Engineer: Which surface of the target does this binder cover? The target is the zinc uptake protein ZrgA from Vibrio, possibly one domain of it, and the binder is a 66-residue minibinder.
Target sequence: MKPTILAVVIGMAVSTNVLANEEFRSHEAHVHGKVEVNIAQDGQELLVEVTAPGADVVGFEHAPKTAEQKALFEQAIAQLNKPEELFGFNNTSCTLKFKSVTNTLEGDHDDHEGHDHSEGGHGEFTAEYHYQCSDIANLNTVNTQWFSKFSNTKSMTVNLLTDSVQTQEVLNAERVSFRF
Starting binder sequence: QSRRRRRRRRRYRRRKKLRVKLKLLKFYLNNGIPEEEREFFMEMLDKIMEKLEEIEEEEEEEEKQQ

Predicted structure:
């Protein structure tokens, strides 16, 4: 009997987002409290992609307006730029090679065309981390401190896609790691 | 030289993003999506492969000018 992963893979929800975008969106429809993480092997590189609602990261989904919102925004970007405080890998010789944090919440500046841009009507953060791992075949554990850093997140869906293992795991504040 | 390095870095990042999406799409197709969505996922697979081919063509064109 196949594992019930098929029912959990959420292929049905993913299809809704893919229709609206040049880029394939692989996660469920934008749901507050749900973060998606893709962890993929490409040779000796480990590629991590995080997609998180603005609500989860900063508590709002628009360009920061108040001084307090701007401070929260800057703190969140700083935290996302420290992947070593968010994700860990066991028995690894992985070294961070590249990181990038982007978001859709920062709309046009003061000097834009004067449009009321509310593109999408919701905001997201995307973080990309690339690691070079000299012994990636021994990778078998992923852990996260995401929930301690971003308490608004209720669950994290991790798609793990290595040469030998392709699986989906759901993490939360009571389950911050998995072995594969 | 610096413009070439920036273009190569952007191409590298774009290629990696597409490869992650490709692996994820194959994972969904292999793990049972609703039949009515299969054609849509196959179309997305084709688009991703096409973009990866465009990146290779850009790289080959750049090499010819060296």
């Amino acid at each position: 009997m196949k594992p019930t992963i098929l029912a959990v893979v959420i292929g049905m929800a993913v299809s809704t987002n893919v229709l609206a975008n040049e880029e394939f969106r692989s996660h469920e429809a934008h749901v507050h409290g749900k973060v998606e993480v893709n962890i993929a092997q490409d040779g000796q590189e480990l590629l991590v992609e995080v997609t998180a609602p603005g609500a989860d990261v900063v508590g709002f989904e628009h360009a920061p307006k108040t001084a307090e919102q701007k401070a929260l925004f800057e703190q969140a970007i700083a935290q996302l730029n420290k992947p070593e405080e968010l994700f860990g890998f066991n028995n690894t010789s992985c070294t961070l090679k590249f990181k990038s944090v982007t978001n859709t919440l920062e709309g046009d500046h003061d000097d834009h065309e004067g449009h009321d841009h509310s593109e999408g009507g919701h905001g997201e953060f995307t973080a990309e981390y690339h690691y070079q791992c000299s012994d990636i075949a021994n990778l078998n554990t992923v852990n996260t401190q995401w929930f301690s850093k971003f308490s608004n997140t209720k669950s994290m869906t991790v798609n793990l896609l290595t040469d030998s293992v392709q699986t989906q795991e759901v993490l939360n504040a009571e389950r911050v790691s998995f072995r594969f | 030289q610096s413009r070439r390095r920036r273009r190569r870095r952007r191409r590298y990042r774009r290629r990696k993003k597409l490869r992650v999406k490709l692996k994820l799409l194959k994972f969904y197709l292999n793990n049972g999506i609703p039949e009515e969505e299969r054609e849509f996922f196959m179309e997305m697979l084709d688009k991703i492969m096409e973009k990866l081919e465009e990146i290779e063509e850009e790289e080959e064109e750049e090499e010819k000018q060296q």

Analyst: It covers a nonpolar helix, the loop after it and the edge of a nearby sheet. The target's helix offers Val14 and Val18, and its loop offers Phe24. The strands add acidic residues, Asp42, Glu45, Glu49 and Glu128, with Leu47 and Leu161 among them. The binder's first helix brings lysines and arginines to the acids, while Phe27 and Tyr28 near its end meet less charged ground. Its second helix sets Phe40, Phe41 and Met44 against the target's helix and loop. Everything said here about binding, structures and outcomes alike, is computed and not measured.

Engineer: I am working through a panel of designs, starting in the loop between the binder's helices. Does Asn31→Asp make the binder stick better to the target?

Analyst: No, it is predicted to make binding far worse, so the baseline stays as it is. In the baseline, the binder's Asn31 has no lasting contact with the target. With Asp31, the model no longer settles on a way of docking, so there are no new contacts to read. The swap adds a negative charge, but the contacts don't explain so large a drop.

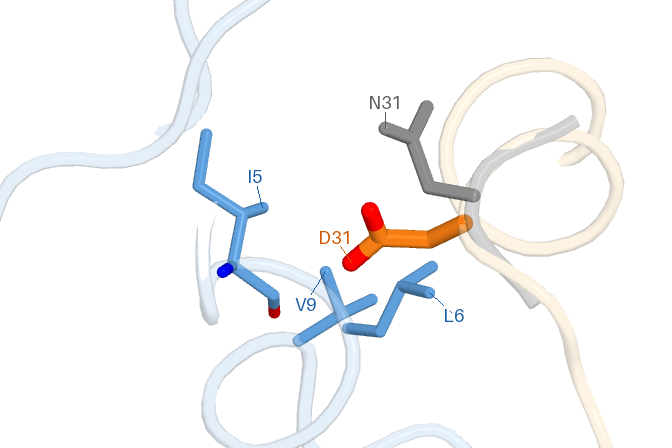
Asn31→Asp in close-up, with the old side chain in gray, the new one in orange and the target's Ile5, Leu6 and Val9 in blue. Only one of the repeated predictions is pictured each time, with dashes for its possible hydrogen bonds; the text counts only contacts that most of the models share.

Engineer: Next is Phe27→His, toward the end of the binder's first helix. Does it raise, lower or preserve binding to the target?

Analyst: Lowers it, by a large margin in the predictions, and the baseline is kept. Phe27 lies against the target's Leu161, Gln166, Thr167 and Gln168. The His27 variant has no dependable docked pose, so its contacts can't be described. A likely reason is that histidine, smaller and more polar, is a poorer nonpolar partner for this patch.

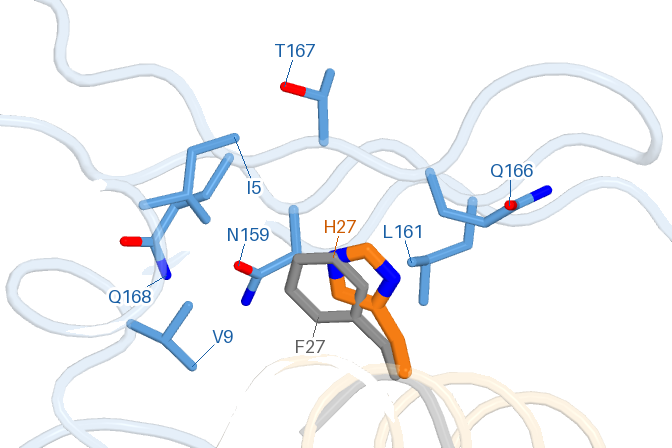
Phe27→His in close-up, with the target's Leu161, Gln166, Thr167 and Gln168 among the residues drawn.

Engineer: At the same position, Phe27→Ser. Tighter or looser binding?

Analyst: Looser, and again the predicted loss is large, so Phe27 remains in the baseline. The same four target residues lose their aromatic partner, and the model finds no docking it can commit to. Serine is small and polar, so the inference from histidine extends to it: this spot seems to need a large nonpolar side chain.

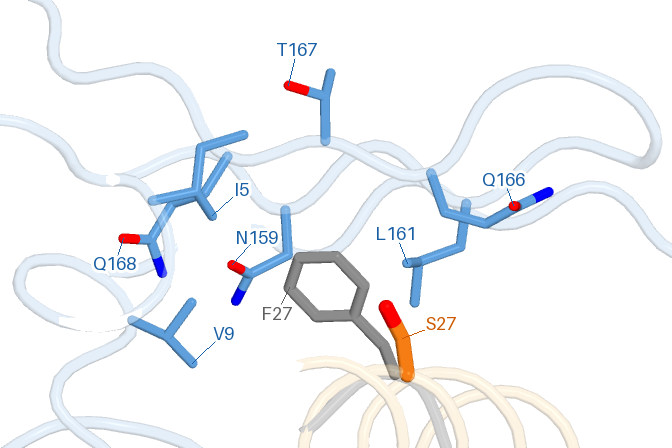
Phe27→Ser in close-up, with the target's Leu161, Gln166, Thr167 and Gln168 among the residues drawn.

Engineer: Lys21→Glu reverses a charge in the middle of the first helix. Does it leave binding unchanged?

Analyst: Yes, about unchanged by prediction, and the baseline is not replaced. Lys21 touches the target's Phe24 and forms a salt bridge with its Glu49. Glu21 keeps the Phe24 contact but gives up the salt bridge, as expected when two negative charges face each other. The pose shifts, and the binder's Tyr28 gains the target's Ile10, which may offset part of that loss.

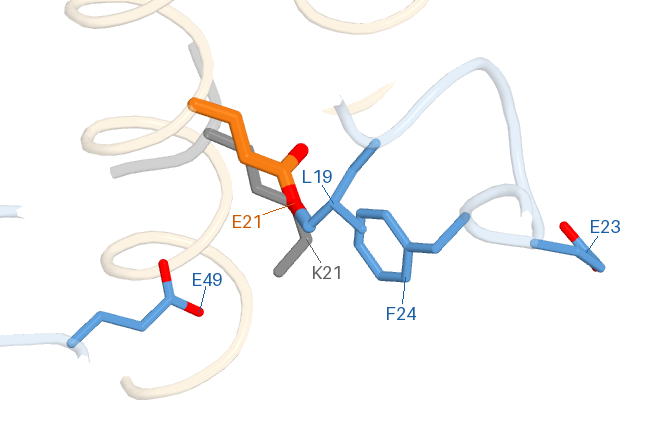
Lys21→Glu in close-up, with the target's Phe24 and Glu49 among the residues drawn.

Engineer: Tyr28→Phe removes only a hydroxyl. Does this swap make the binder stick better?

Analyst: No, it makes predicted binding far worse, and the baseline stands. Tyr28 packs against the target's Val14, and its side chain hydrogen-bonds to the backbone of the target's Ser26. Phe28 moves to Val9 and Ala13 in a shifted pose, without that hydrogen bond. Nearby, the binder's Lys16 trades contact with His130 for contact with Asp42. The lost hydroxyl is the probable cause, since phenylalanine can still pack but cannot replace the bond.

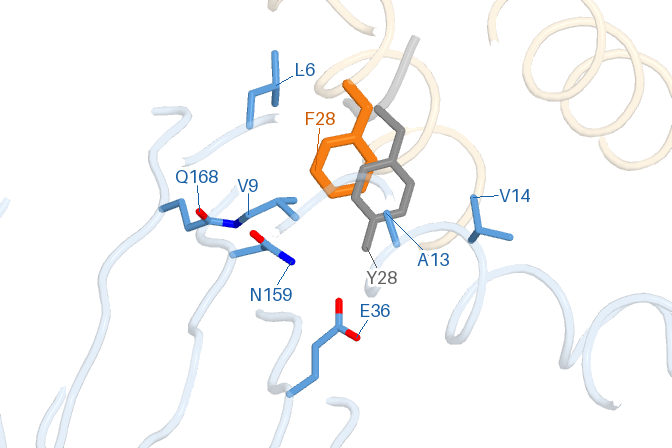
Tyr28→Phe in close-up, with the target's Val9, Ala13 and Val14 among the residues drawn.

Engineer: On the second helix, does Met44→Trp raise, lower or preserve binding?

Analyst: It lowers binding in the predictions, so Met44 stays. Met44 packs on the target's Phe24. Trp44 keeps that contact and adds Glu22 and Glu23, while the pose shifts and the binder's Lys16 comes to rest on Asp42. More contacts do not mean a better design here. Perhaps the bulkier ring is accommodated only by moving the binder, at a cost the contact list doesn't show.

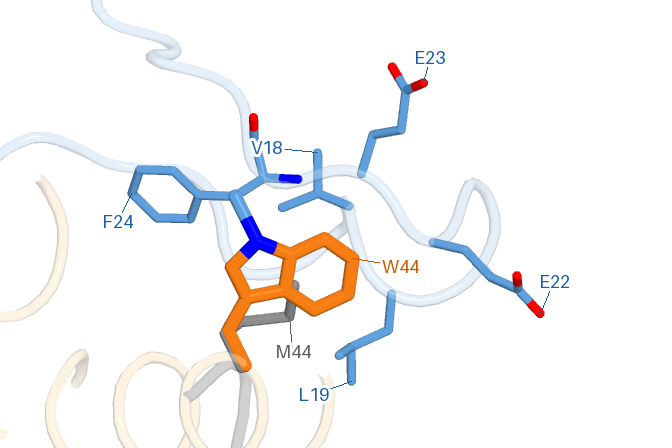
Met44→Trp in close-up, with the target's Glu22, Glu23 and Phe24 among the residues drawn.

Engineer: Phe40→Trp, one turn earlier on that helix. Is binding tighter or looser?

Analyst: Looser, according to the predictions, and the baseline is unchanged. Phe40 sits against the target's Val18. After the pose shifts, Trp40 has only a marginal contact with the target's Arg25. The simplest inference is that a nonpolar contact has been lost, with nothing comparable in return.

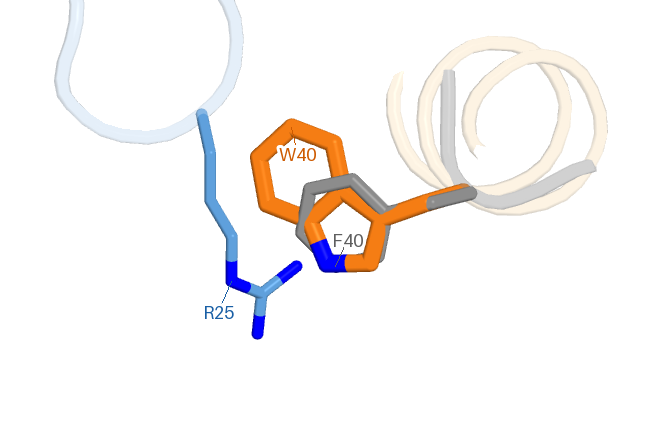
Phe40→Trp in close-up, with the target's Arg25 drawn.

Engineer: Back on the first helix, Tyr12→Arg. Does that leave binding unchanged?

Analyst: Yes, the predicted binding is about the same, and the baseline keeps Tyr12. Tyr12 hydrogen-bonds to the target's Glu45. Arg12 has no lasting contact of its own, and in the shifted pose the binder's Lys16 loses its salt bridge with Asp42. Those losses alone would lead one to expect a drop in the prediction, so the contacts don't explain the even result.

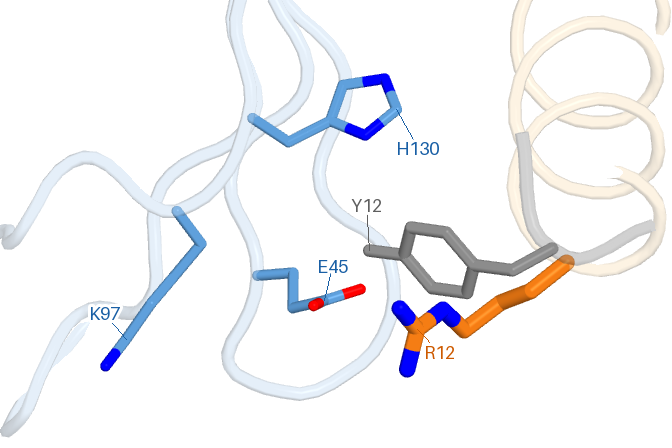
Tyr12→Arg in close-up, with the target's Glu45, Lys97 and His130 drawn.

Engineer: Next door, Arg13→Ser. Does the shorter side chain make the binder stick better?

Analyst: Yes, it is predicted to improve binding. This swap is carried forward, so the baseline now has Ser13. Arg13 packs on the target's Phe98. Ser13 still touches Phe98 and adds a hydrogen bond to Glu128. The pose shifts, bringing the binder's Arg9 and Tyr12 onto Phe98 as well, and Tyr12 also hydrogen-bonds to His130. A smaller residue probably leaves its neighbors more room around Phe98.

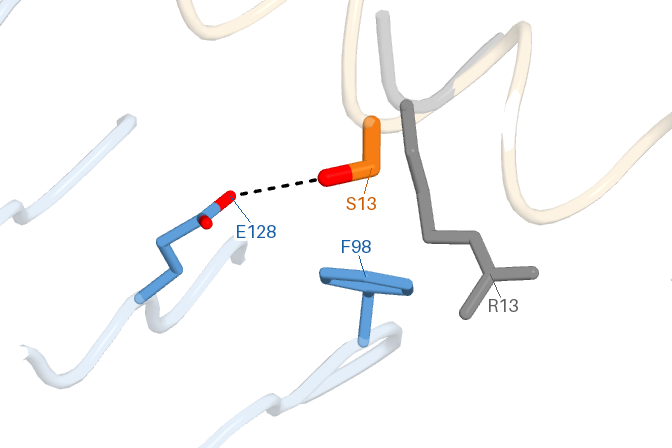
Arg13→Ser in close-up, with the target's Phe98 and Glu128 drawn.

Engineer: From that new baseline, Ser13→Lys puts a long, positive side chain back. Does it raise, lower or preserve binding?

Analyst: Lowers it, by prediction, so Ser13 is retained. Lys13 still packs on the target's Phe98 but lacks serine's hydrogen bond to Glu128. The pose shifts, and contacts disappear farther away: the binder's Tyr28 leaves Met12, Asn31 leaves Ile5 and Ile33 leaves Val9. As with arginine, a long charged side chain seems to suit this position less well than a small polar one.

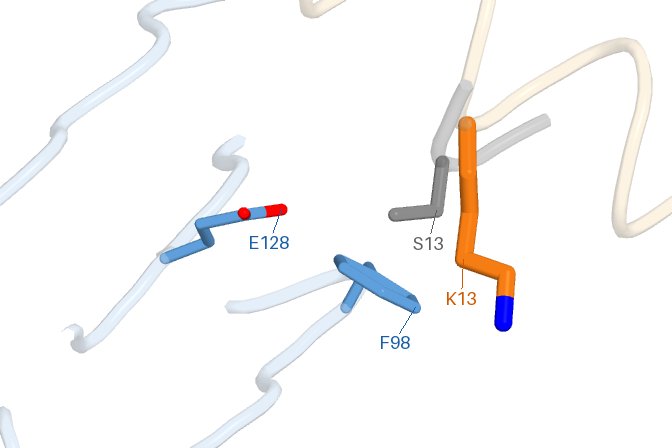
Ser13→Lys in close-up, with the target's Phe98 and Glu128 drawn.

Engineer: Lys51→Leu, near the end of the second helix, on the Ser13 baseline. Tighter or looser?

Analyst: Neither, really; predicted binding is about the same, and Lys51 stays. Neither lysine nor leucine makes a lasting contact with the target here. Elsewhere, the binder's Tyr28 gains Val8 and Phe41 gains Val9, without a clear benefit. With no contact to lose at position 51, a small effect is reasonable.

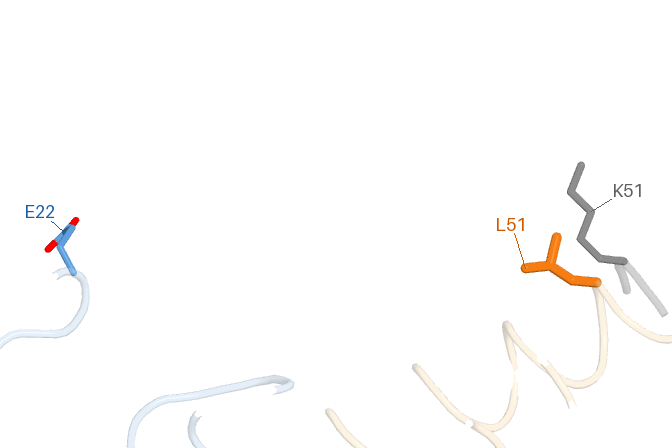
Lys51→Leu on the Ser13 baseline in close-up, with the target's Glu22 drawn.

Engineer: Now Lys21→His, also on the Ser13 baseline. Does it leave binding unchanged?

Analyst: No, predicted binding goes up. The swap is carried forward, giving a baseline with Ser13 and His21. Before it, Lys21 lies against the target's Glu23 and Phe24. His21 instead packs on Val14, Ser15, Val18 and Glu49, with hydrogen bonds to Ser15 and Glu49. The shifted pose brings the binder's Lys17 and Leu18 to Val18 and Phe27 to Pro3, although Val20 loses Glu49 and Tyr28 loses Val9 and Met12. Histidine probably suits this mixed patch because its ring can both pack and hydrogen-bond.

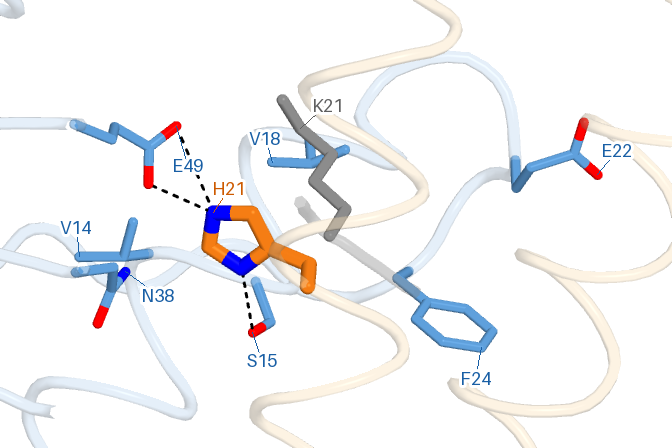
Lys21→His in close-up, with the target's Val14, Ser15, Val18 and Glu49 among the residues drawn.

Engineer: On that baseline, does Lys47→Arg in the second helix make the binder stick better?

Analyst: No, binding is predicted to stay roughly where it was, and Lys47 is kept. Lys47 packs on the target's Leu19 and Phe24 and forms a salt bridge with Glu22. Arg47 keeps both packing contacts but pairs with Glu23 instead, while the binder's Met44 loses Ser15. The retained positive charge likely explains why so little changes.

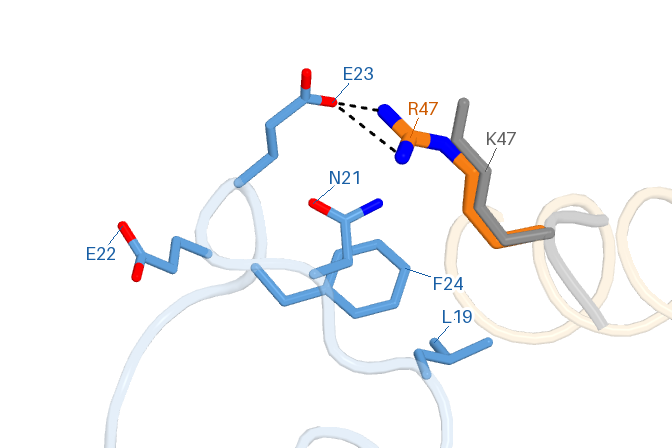
Lys47→Arg in close-up, with the target's Leu19, Glu22, Glu23 and Phe24 among the residues drawn.

Engineer: Lys51→Leu again, this time with both Ser13 and His21 present. Does it raise, lower or preserve binding?

Analyst: Here it lowers predicted binding, so the baseline keeps Lys51. In this context Lys51 does reach the target, packing on Glu22 and forming a salt bridge with it. Leu51 makes no lasting contact. The pose shifts: the binder's Phe27 and Asn31 gain Ile5 and Tyr28 gains Val9, but Lys17 and Leu18 lose Val18 and His21 loses Val14. Leucine has no charge to pair with Glu22, which plausibly matters now that the salt bridge exists.

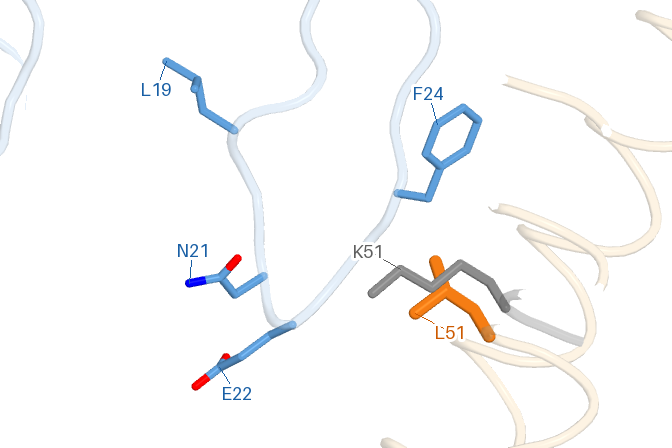
Lys51→Leu on the Ser13 and His21 baseline in close-up, with the target's Glu22 among the residues drawn.

Engineer: And Lys47→Leu on the same baseline: tighter or looser?

Analyst: Looser in the predictions, and Lys47 remains. Leu47 still packs on the target's Leu19 but loses Phe24 and the salt bridge with Glu22. Contacts also vanish between the binder's Phe27 and Pro3, Tyr28 and Gly11, and Phe40 and Phe24. Losing the positive charge is a likely reason, given that arginine, which keeps it, holds predicted binding about level.

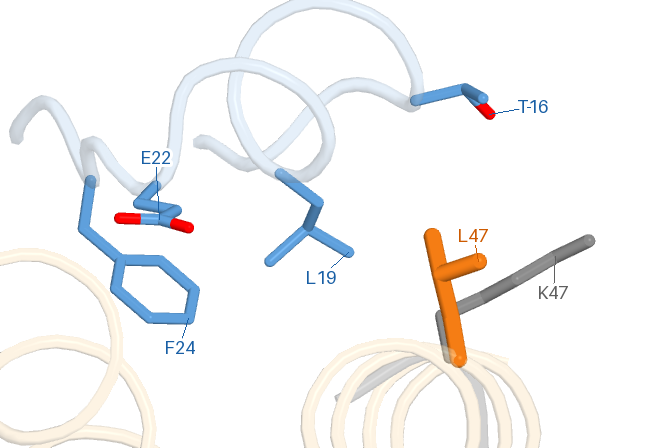
Lys47→Leu in close-up, with the target's Leu19, Glu22 and Phe24 among the residues drawn.

Engineer: Which design comes out best overall, and what does it carry?

Analyst: The best is the start with Arg13→Ser/Lys21→His, predicted to bind better than the starting design.
Final binder sequence: QSRRRRRRRRRYSRRKKLRVHLKLLKFYLNNGIPEEEREFFMEMLDKIMEKLEEIEEEEEEEEKQQ

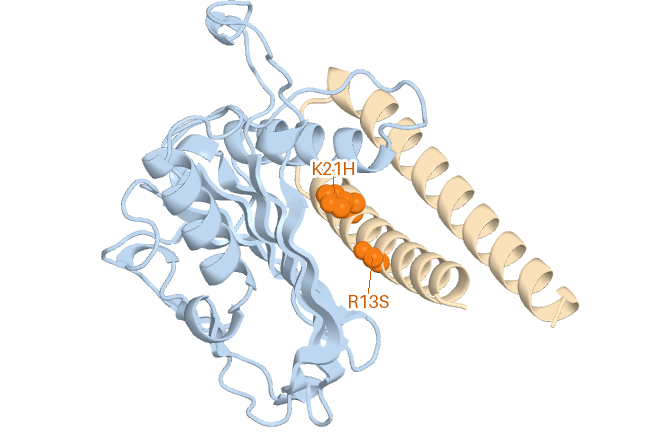
The whole final complex, with the target in pale blue, the binder in pale orange and the side chains that differ from the start as orange spheres.

Engineer: So what does this target want from a binder?

Analyst: The predictions favor a nonpolar core with well-placed polar and charged partners. At position 27, keep the large aromatic Phe against Leu161 and its neighbors; His and Ser both fare far worse. At 28, keep Tyr, whose hydroxyl appears to matter. On the second helix, Phe40 and Met44 are favored over Trp, so extra bulk is not a safe route to better packing.

Near Phe98 and Glu128, position 13 favors small, polar Ser over Arg or Lys. Position 21 favors His, which meets the valines, Ser15 and Glu49; Glu there only matches Lys in the starting design. Facing Glu22 and Glu23, position 47 wants a positive charge, from Lys or Arg, and not Leu. Lys51 is worth keeping once it reaches Glu22, though Leu costs little when that contact is absent.

Two cautions remain. Avoid Asp at 31, though the contacts don't say why. Arg at 12 matches Tyr only in the starting design; it is untested in the final one, where Tyr12 meets Phe98 and His130.